Variants of a Nanobody Against a Gammaproteobacterial Anti-Sigma-Factor

The target was an anti-sigma-factor from Gammaproteobacteria; the sequence used may be one domain of it.

Target sequence: MDIKRTITECGDLIVKLNGDFDALSVAEIRPDFEAITAEVQQQIILDLRQVGFIDSSGIGAIVFLYKRLKAEGRGLELTGARGQPKQLLELLRIHQVISIR

Starting nanobody, the first baseline: QVQLQESGGGLVQAGGSLRLSCAASGSTFSILFMGWYRQAPGKQRELVAHSTSDGKTKYADSVKGRFTISRDNAKNTVYLQMNSLKPEDTAVYYCNAREWEGKRLQDPYWGQGTQVTVSS

Modelled complex:
């Protein structure tokens, strides 16, 4: 799992994930997600366009990030999901809790 | 629509203090965040501090212990008390406000900015 970070002009953080989002990749990127929760950006945009597969571990990591950010009033938005990740997010009704675009 | 008006900038010597104010007007009912960003010449805009309507605050590491954000919800106004100012704090300071609409944090409203200049 590769992770790339970009700061937008308004100071928001785009986090681009590349690869499968499963138990192994979650363990690999957990330090990056923890770092994001300690940072100051008001909005985090998690770009899933290059994620070909996601399982329950990946969903759990997204929910972890969402809850930590929300406790500080910070936003999380998911973008670019397609194929299996989009279908799983819809099946689990994640779009009812977390903004998905 | 929200409009933001900053005031309180100016020229101050190192070690001095300034207090910035930002008043929000218009449709302010759903504003969650109010805060301050700054931009020095040739640098990207960076967060200085923000406050939520329920009083949660965050500060950039570079200003912790020197700057204090506070908020008057009755006046829809946010303040930035800047103490122990350094030349590195020289920048245009922008007020921002953000609101939730449903489960989405909306793009920020911005003020026009107020110049803070700290001389050595």

None of the nanobodies described here was made or tested in a laboratory: the structures were modelled, and every effect on binding is a prediction. Residues were numbered sequentially along each chain.

The first variant combined K58R, R98W and W100R. In the baseline, K58 in CDR2 formed a salt bridge with the target's E72, hydrogen-bonded to the backbone of E39 and lay against V40, E72 and R74. In CDR3, R98 paired with D12 and hydrogen-bonded to Q42, while W100 rested on G75. Adding the three mutations to the binder was predicted to make binding much weaker, and the baseline was kept. The model gave no reliable placement for the new side chains. K58R preserved the positive charge, whereas R98W removed the one facing D12, which may have contributed; the three effects cannot be separated.

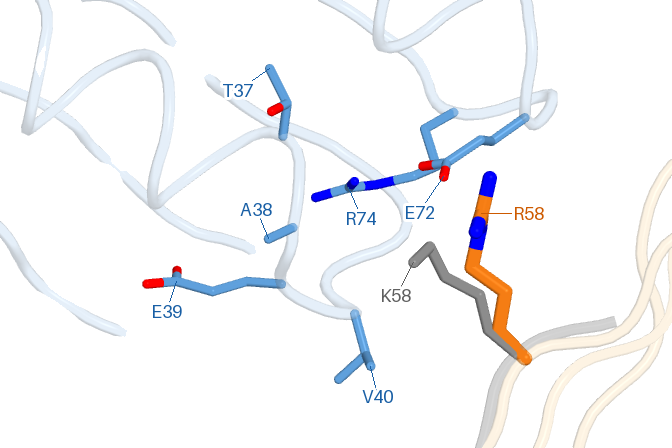
K58R laid onto the earlier design's pose, with the old side chain in gray, the new one in orange and the target's T37, A38, E39, V40, E72 and R74 in blue. Each close-up shows one of several predicted models, with close polar atoms joined by dashes; a bond that most other predictions lack is treated as absent in the text.

The next variant carried F33M alone. F33, in CDR1, covered the target's Q42, G73 and R74. Here the call was that binding should go up, and the variant became the new baseline. M33 kept only the contact with Q42, but two neighbors gained hydrogen bonds: Y37 to Q42, and H50 to the backbone of E72. The slimmer, unbranched methionine probably left more room for these polar contacts than the bulky aromatic ring had.

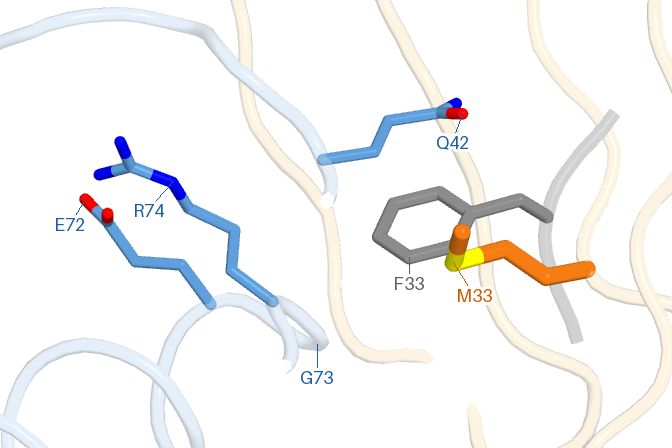
F33M in CDR1, near the target's Q42, E72, G73 and R74.

R98E was then tried by itself. R98 made a salt bridge with the target's D12 and a hydrogen bond to Q42. The predicted effect was strongly unfavorable for binding, and the baseline stood. No dependable pose was found for E98. The mutation replaced a positive charge with a negative one opposite an acidic residue, so repulsion in place of attraction is the likely reason.

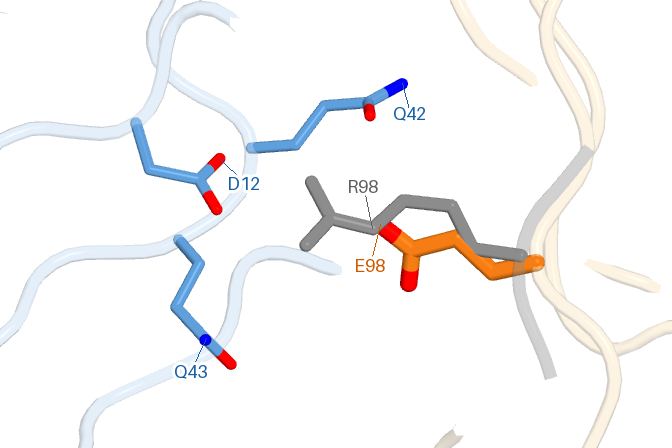
R98E laid onto the earlier design's pose, with the target's D12, Q42 and Q43.

Another variant paired K58H with N96T. K58 still held its salt bridge with E72, its hydrogen bond to the backbone of E39 and its contacts with V40, E72 and R74; N96, in CDR3, hydrogen-bonded to Q42. The pair was predicted to be strongly destabilizing for binding and was not carried forward. H58 touched only E72, with a hydrogen bond to its backbone, and T96 had no steady contact with the target. H50 also lost its bond to the backbone of E72. Histidine is shorter than lysine and mostly uncharged at neutral pH, which probably cost the salt bridge, although the share due to N96T is unknown.

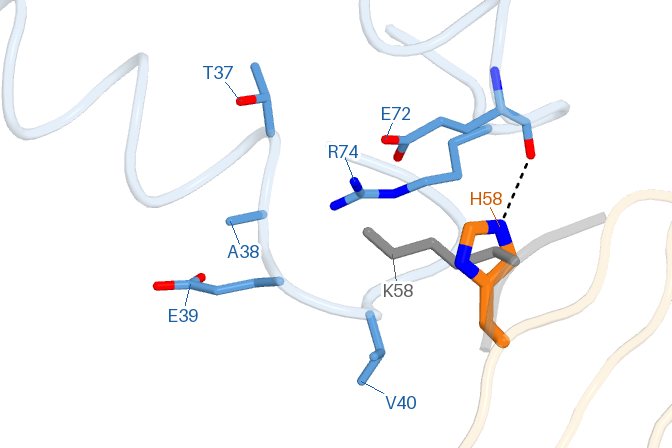
K58H in CDR2, facing the target's T37, A38, E39, V40, E72 and R74.

G35T, K56P and P108L came next as a set. G35 in CDR1 made only slight contact with the target's Q42, K56 in CDR2 lay on G73, and P108 in CDR3 lay on C10. Adding all three should make binding much weaker, according to the prediction, so the baseline was unchanged. T35 gained a hydrogen bond to Q42, P56 moved to E72 and L108 stayed on C10, but Y37 lost its packing against Q42 and K58 its packing against R74. The local contacts were thus largely kept, and the loss may have come from disturbed neighbors; no single mutation can be blamed.

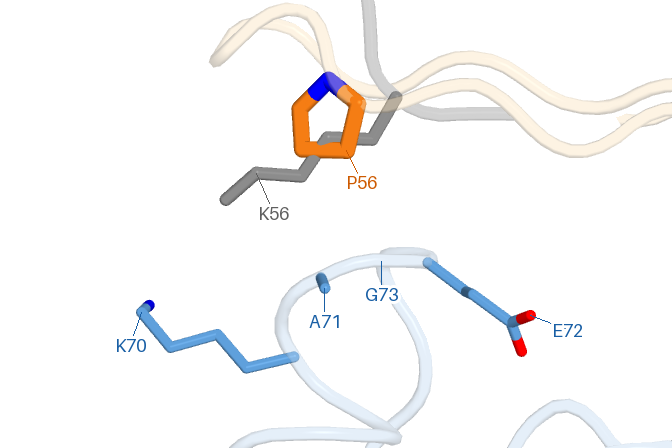
K56P in CDR2, beside the target's K70, A71, E72 and G73.

K58G was next combined with R104F. K58 had the contacts described above, including the salt bridge with E72. R104, in CDR3, made a salt bridge with the target's E77 and lay along R101, a residue of like charge. The call for this pair was a large predicted drop in binding, and the baseline remained. Neither new residue could be placed with confidence. Both mutations removed a positive charge that had faced an acidic residue, a plausible reason for the loss, though not one that can be divided between them.

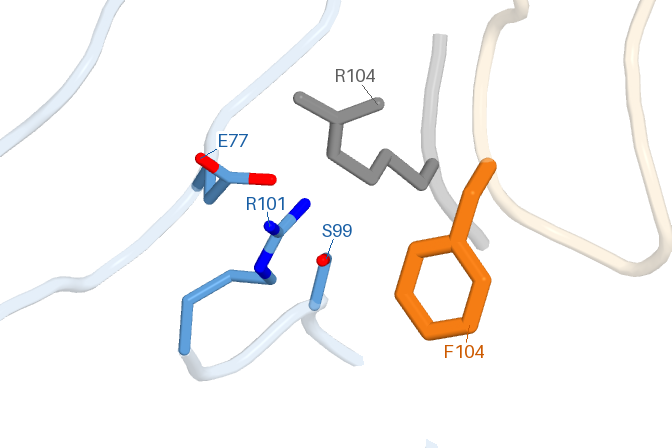
R104F laid onto the earlier design's pose, with the target's E77, S99 and R101.

The following variant joined Y59R and P108H. Y59, in CDR2, only grazed the target's V40, and P108 sat against C10. The predicted effect was unfavorable for binding, and the variant was set aside. R59 and H108 kept much the same contacts as the residues they replaced. Elsewhere, L47 gained contact with Q41 and K58 with E39, while H50 lost its hydrogen bond to the backbone of E72 and N96 its bond to Q42. Those two lost bonds may account for the result, but the contacts do not show which mutation caused them.

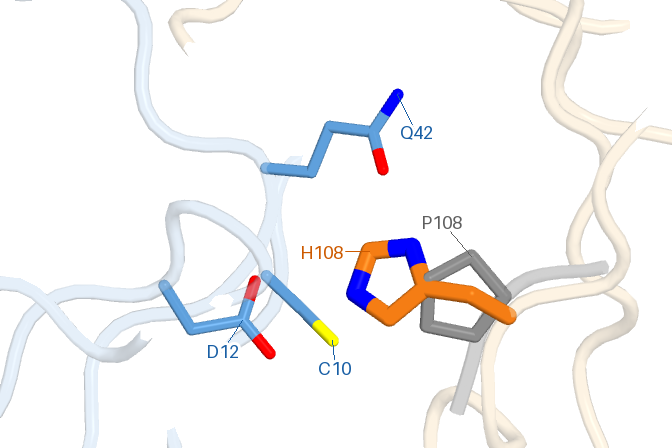
P108H in CDR3, near the target's C10, D12 and Q42.

M33R, R104L and L105T were tested together. M33 lay on the target's Q42, R104 paired with E77 and lay along R101, and L105 in CDR3 covered Q42 and Q43. The verdict was strongly destabilizing for binding, again as a prediction, and the baseline held. None of the three new side chains had a trustworthy position. The set put a charge where a nonpolar side chain had been and took one away from beside E77, either of which could have hurt.

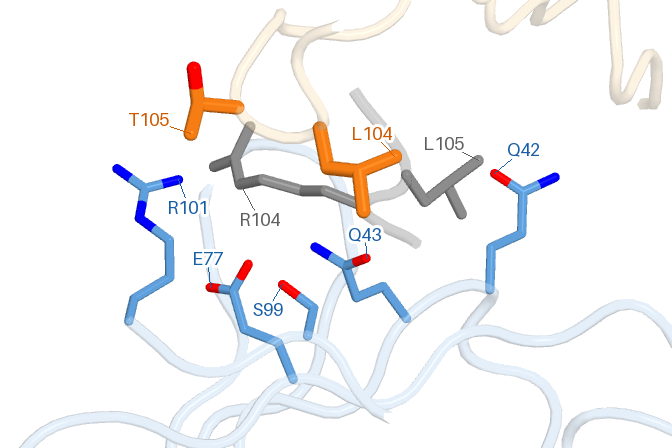
R104L and L105T laid onto the earlier design's pose, with the target's Q42, Q43, E77, S99 and R101.

Next came L32E, G55L and K103L. Neither L32 in CDR1 nor G55 in CDR2 had a steady contact with the target at this stage. K103, in CDR3, hydrogen-bonded to the backbone of H95 and lay across H95, Q96, V97, I98 and S99. Adding these mutations was predicted to leave binding about the same, and the baseline was not replaced. E32 and L55 also lacked steady contacts. L103 lost the hydrogen bond but still covered Q96, V97, I98 and S99, L105 gained contact with G75, and H50 lost its bond to E72. The nonpolar contacts of leucine may have offset the lost bonds.

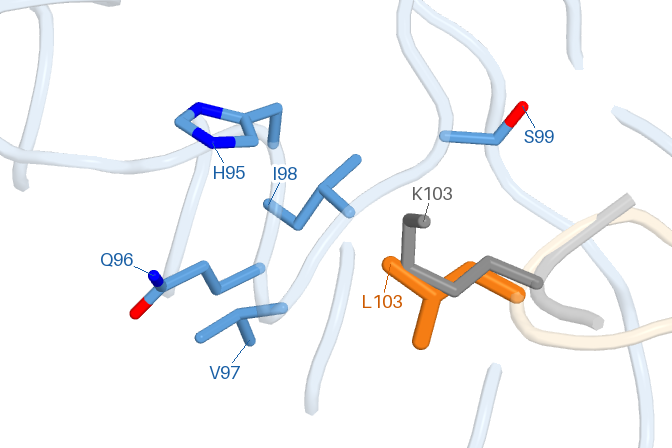
K103L in CDR3, against the target's H95, Q96, V97, I98 and S99.

K103L appeared again, now with K56V and W100Q. K56 touched the target's G73, W100 lay on G75, and K103 had the contacts just described. The call was that binding should go up, and this variant became the baseline. V56 reached A71, E72 and G73, and L103 covered Q96, V97, I98 and S99, while Q100 had no steady contact. H50 and L105 each lost packing against Q42. The wider nonpolar contact of V56 is a reasonable explanation, but the gain belongs to the set.

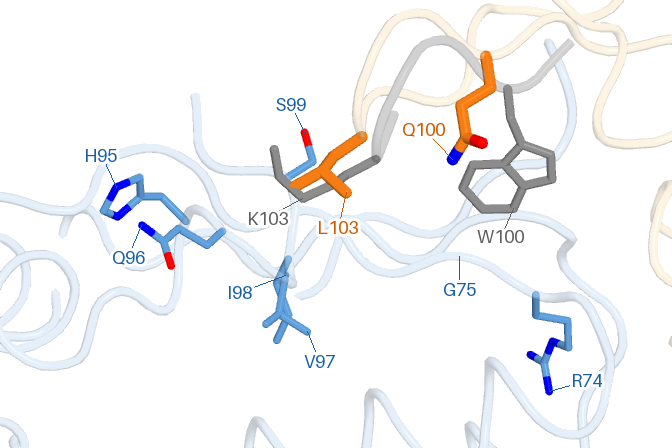
K103L and W100Q in CDR3, with the target's R74, G75, H95, Q96, V97, I98 and S99.

The next variant changed two adjacent residues, L103R and R104W. L103 covered the target's Q96, V97, I98 and S99; R104 now lay along R101 without its earlier salt bridge to E77. The predicted effect was strongly unfavorable for binding, and the baseline stayed. R103 hydrogen-bonded to the backbones of Q96 and V97 but packed only on V97 and I98, and W104 touched E77 and R101. N96 lost its bond to Q42. Placing a charged side chain where leucine had made nonpolar contacts was probably costly, though W104 may have contributed too.

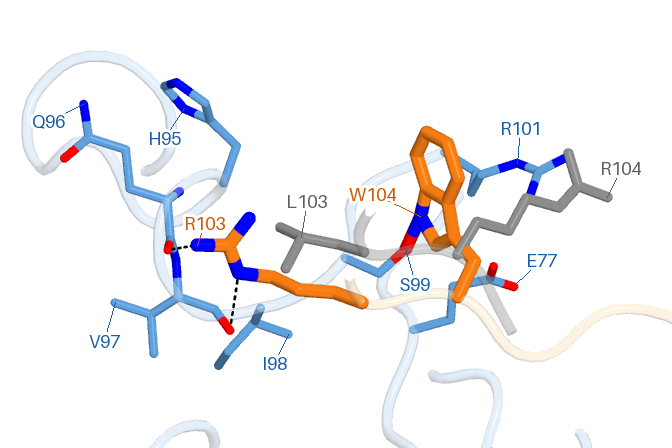
L103R and R104W in CDR3, near the target's E77, H95, Q96, V97, I98, S99 and R101.

T52S was a single, small mutation. T52, in CDR2, lay on the target's G73. The variant was predicted to be destabilizing for binding and was not adopted. S52 made only a faint contact with G73, and Y37 lost its hydrogen bond to Q42, although M33 gained contact with G73. Serine lacks threonine's methyl group, and that missing surface is the likely reason.

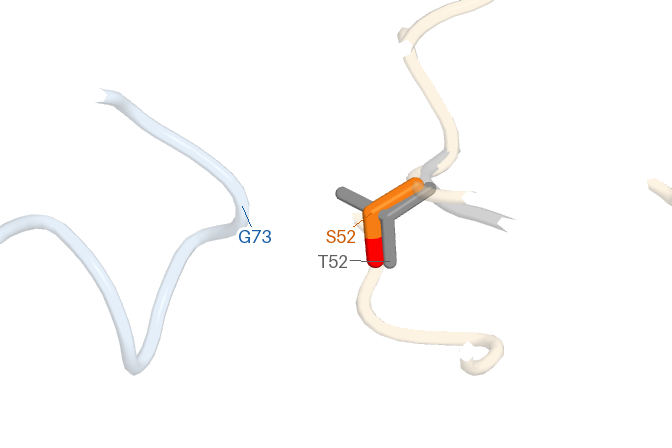
T52S in CDR2, beside the target's G73.

F29S, V56K and L103G were then introduced together. F29, in CDR1, had no steady contact with the target; V56 lay on A71, E72 and G73, and L103 on Q96, V97, I98 and S99. Adding the set should make binding much weaker, by the prediction, and the baseline was retained. The whole pose shifted. K56 kept A71 and E72 but lost G73, while G103 made only slight contact with L76. Glycine has no side chain to replace leucine's contacts, which may explain part of the loss.

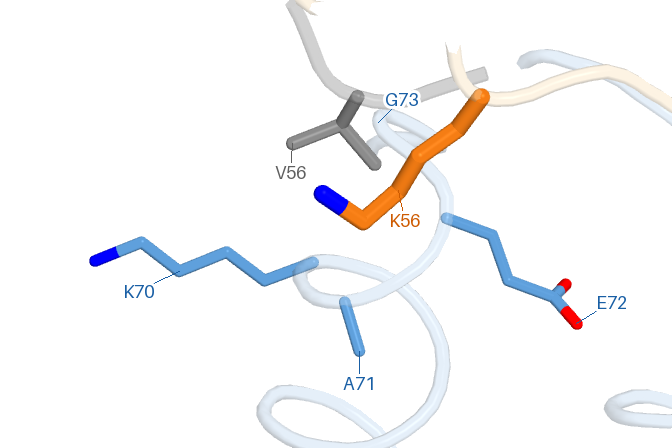
V56K in CDR2, facing the target's K70, A71, E72 and G73.

L103G was also examined alone. L103 again covered the target's Q96, V97, I98 and S99. Here the call was that binding should go down, though by less than for the preceding set, and the baseline was unchanged. G103 only brushed S99. With the other mutations absent, the loss most likely reflects the missing nonpolar side chain.

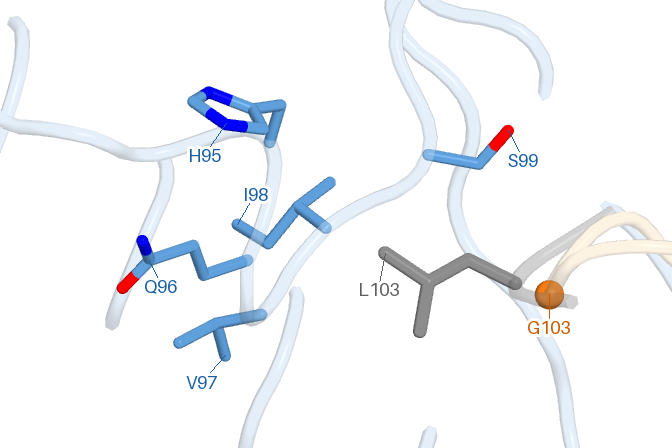
L103G in CDR3, near the target's H95, Q96, V97, I98 and S99.

The next variant paired L32E with N96Q. L32 had no steady contact with the target, and N96 hydrogen-bonded to Q42. The predicted effect was favorable for binding, and the pair was carried into a new baseline. E32 still lacked a steady contact, and Q96 made the same hydrogen bond to Q42 as N96 had. The contacts therefore do not explain the improvement, nor do they show which mutation produced it.

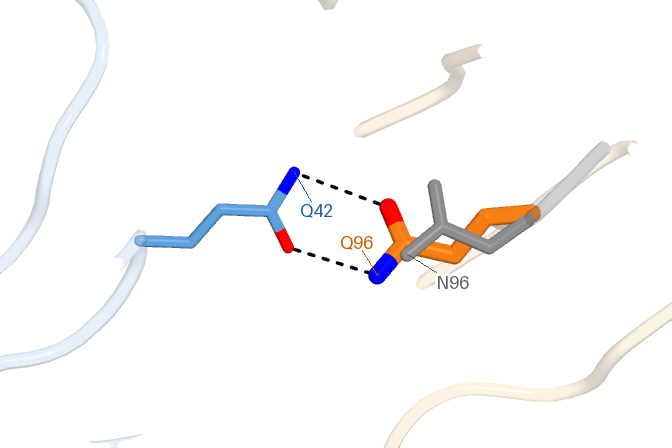
N96Q in CDR3, opposite the target's Q42.

Position 103 was revisited with L103P. L103 lay on the target's Q96, V97, I98 and S99. The verdict was destabilizing for binding, as predicted, and the baseline was kept. P103 touched only I98 and S99. R104 regained a salt bridge with E77, but this evidently did not compensate in the prediction. Proline's smaller nonpolar surface probably accounts for the loss.

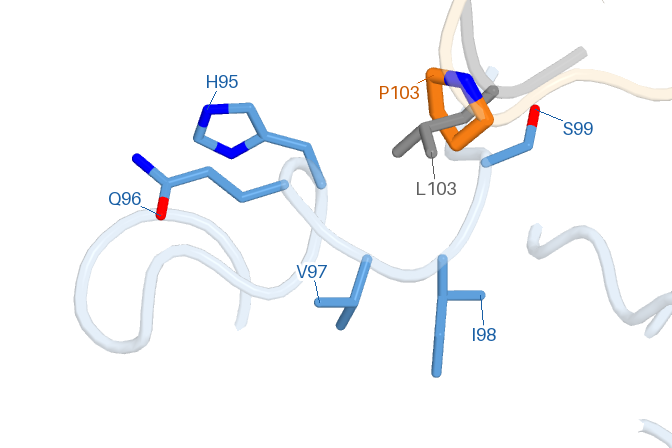
L103P as a single mutation, with the target's H95, Q96, V97, I98 and S99.

M33Q came next. M33 lay on the target's Q42. Adding the mutation was predicted to make binding weaker, and the baseline stood. Q33 kept that contact and added hydrogen bonds to Q42 and to the backbone of G73; L47 also gained contact with V40. R98, however, lost its hydrogen bond to Q42. More bonds at position 33 thus did not mean better predicted binding, perhaps because a polar side chain is costlier to bury than methionine.

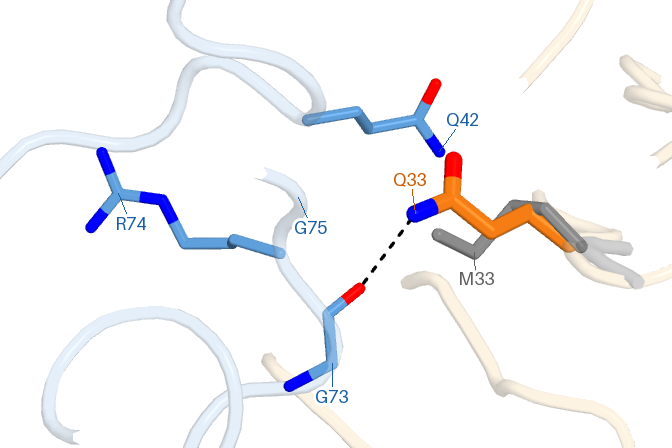
M33Q in CDR1, near the target's Q42, G73, R74 and G75.

L103P was then repeated with Q106G. L103 had its usual four contacts, and Q106, in CDR3, had no steady contact with the target. The call was a large predicted drop in binding, and the baseline remained. P103 barely reached S99, and G106 made no steady contact. L103P alone had been predicted to cause a smaller loss, so Q106G appeared to worsen it, possibly because glycine makes the loop more flexible.

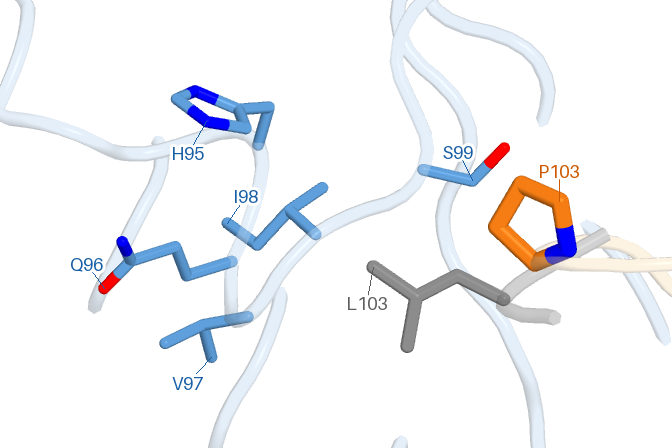
L103P from the variant that also carried Q106G, with the target's H95, Q96, V97, I98 and S99.

M33P returned to position 33. M33 rested on the target's Q42. The predicted effect was unfavorable for binding, and the variant was not carried forward. P33 still lay on Q42, so the listed contacts do not explain the loss; proline's rigidity in the loop is one possible cause.

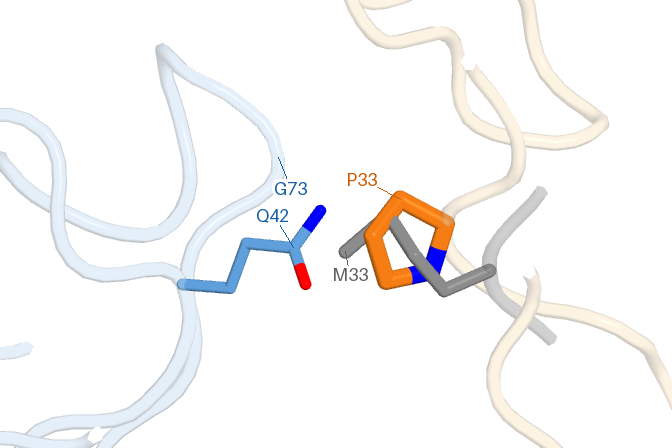
M33P in CDR1, beside the target's Q42 and G73.

The best design overall was therefore the baseline carrying L32E, F33M, K56V, N96Q, W100Q and K103L, predicted to bind far better than the starting nanobody.

Best design: QVQLQESGGGLVQAGGSLRLSCAASGSTFSIEMMGWYRQAPGKQRELVAHSTSDGVTKYADSVKGRFTISRDNAKNTVYLQMNSLKPEDTAVYYCQAREQEGLRLQDPYWGQGTQVTVSS

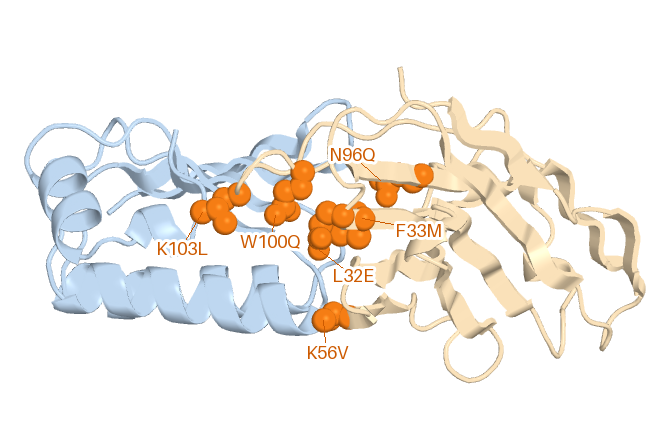
The whole complex, with the target in pale blue, the binder in pale orange and the side chains that differ from the start as orange spheres.

Taken together, the predictions favor a binder that meets this target with positive charge at a few points and compact nonpolar side chains between them. At position 98, arginine suited the target's D12 and Q42, and reversing its charge alone was predicted to be very harmful. Lysine at 58, facing E72, and arginine at 104, near E77 and R101, also seem worth keeping: every replacement tried there came with a large predicted loss, though always alongside other mutations.

Position 103 favored leucine against Q96, V97, I98 and S99. Glycine and proline were each predicted to be worse on their own, and arginine did badly in a pair. At 33, methionine was preferred to phenylalanine, glutamine and proline in single comparisons. Threonine at 52 was better than serine against G73, and valine at 56 appeared useful beside A71, E72 and G73, though it was never isolated. Glutamine at 96 kept the hydrogen bond to Q42, but its own benefit remains unproven. Proline at 108, against C10, was best left alone on limited evidence, since both replacements came in combinations.

The predictions advise against placing acidic groups opposite D12, trimming the nonpolar contacts at 52 and 103, or counting an added hydrogen bond as a gain without asking what was lost around it.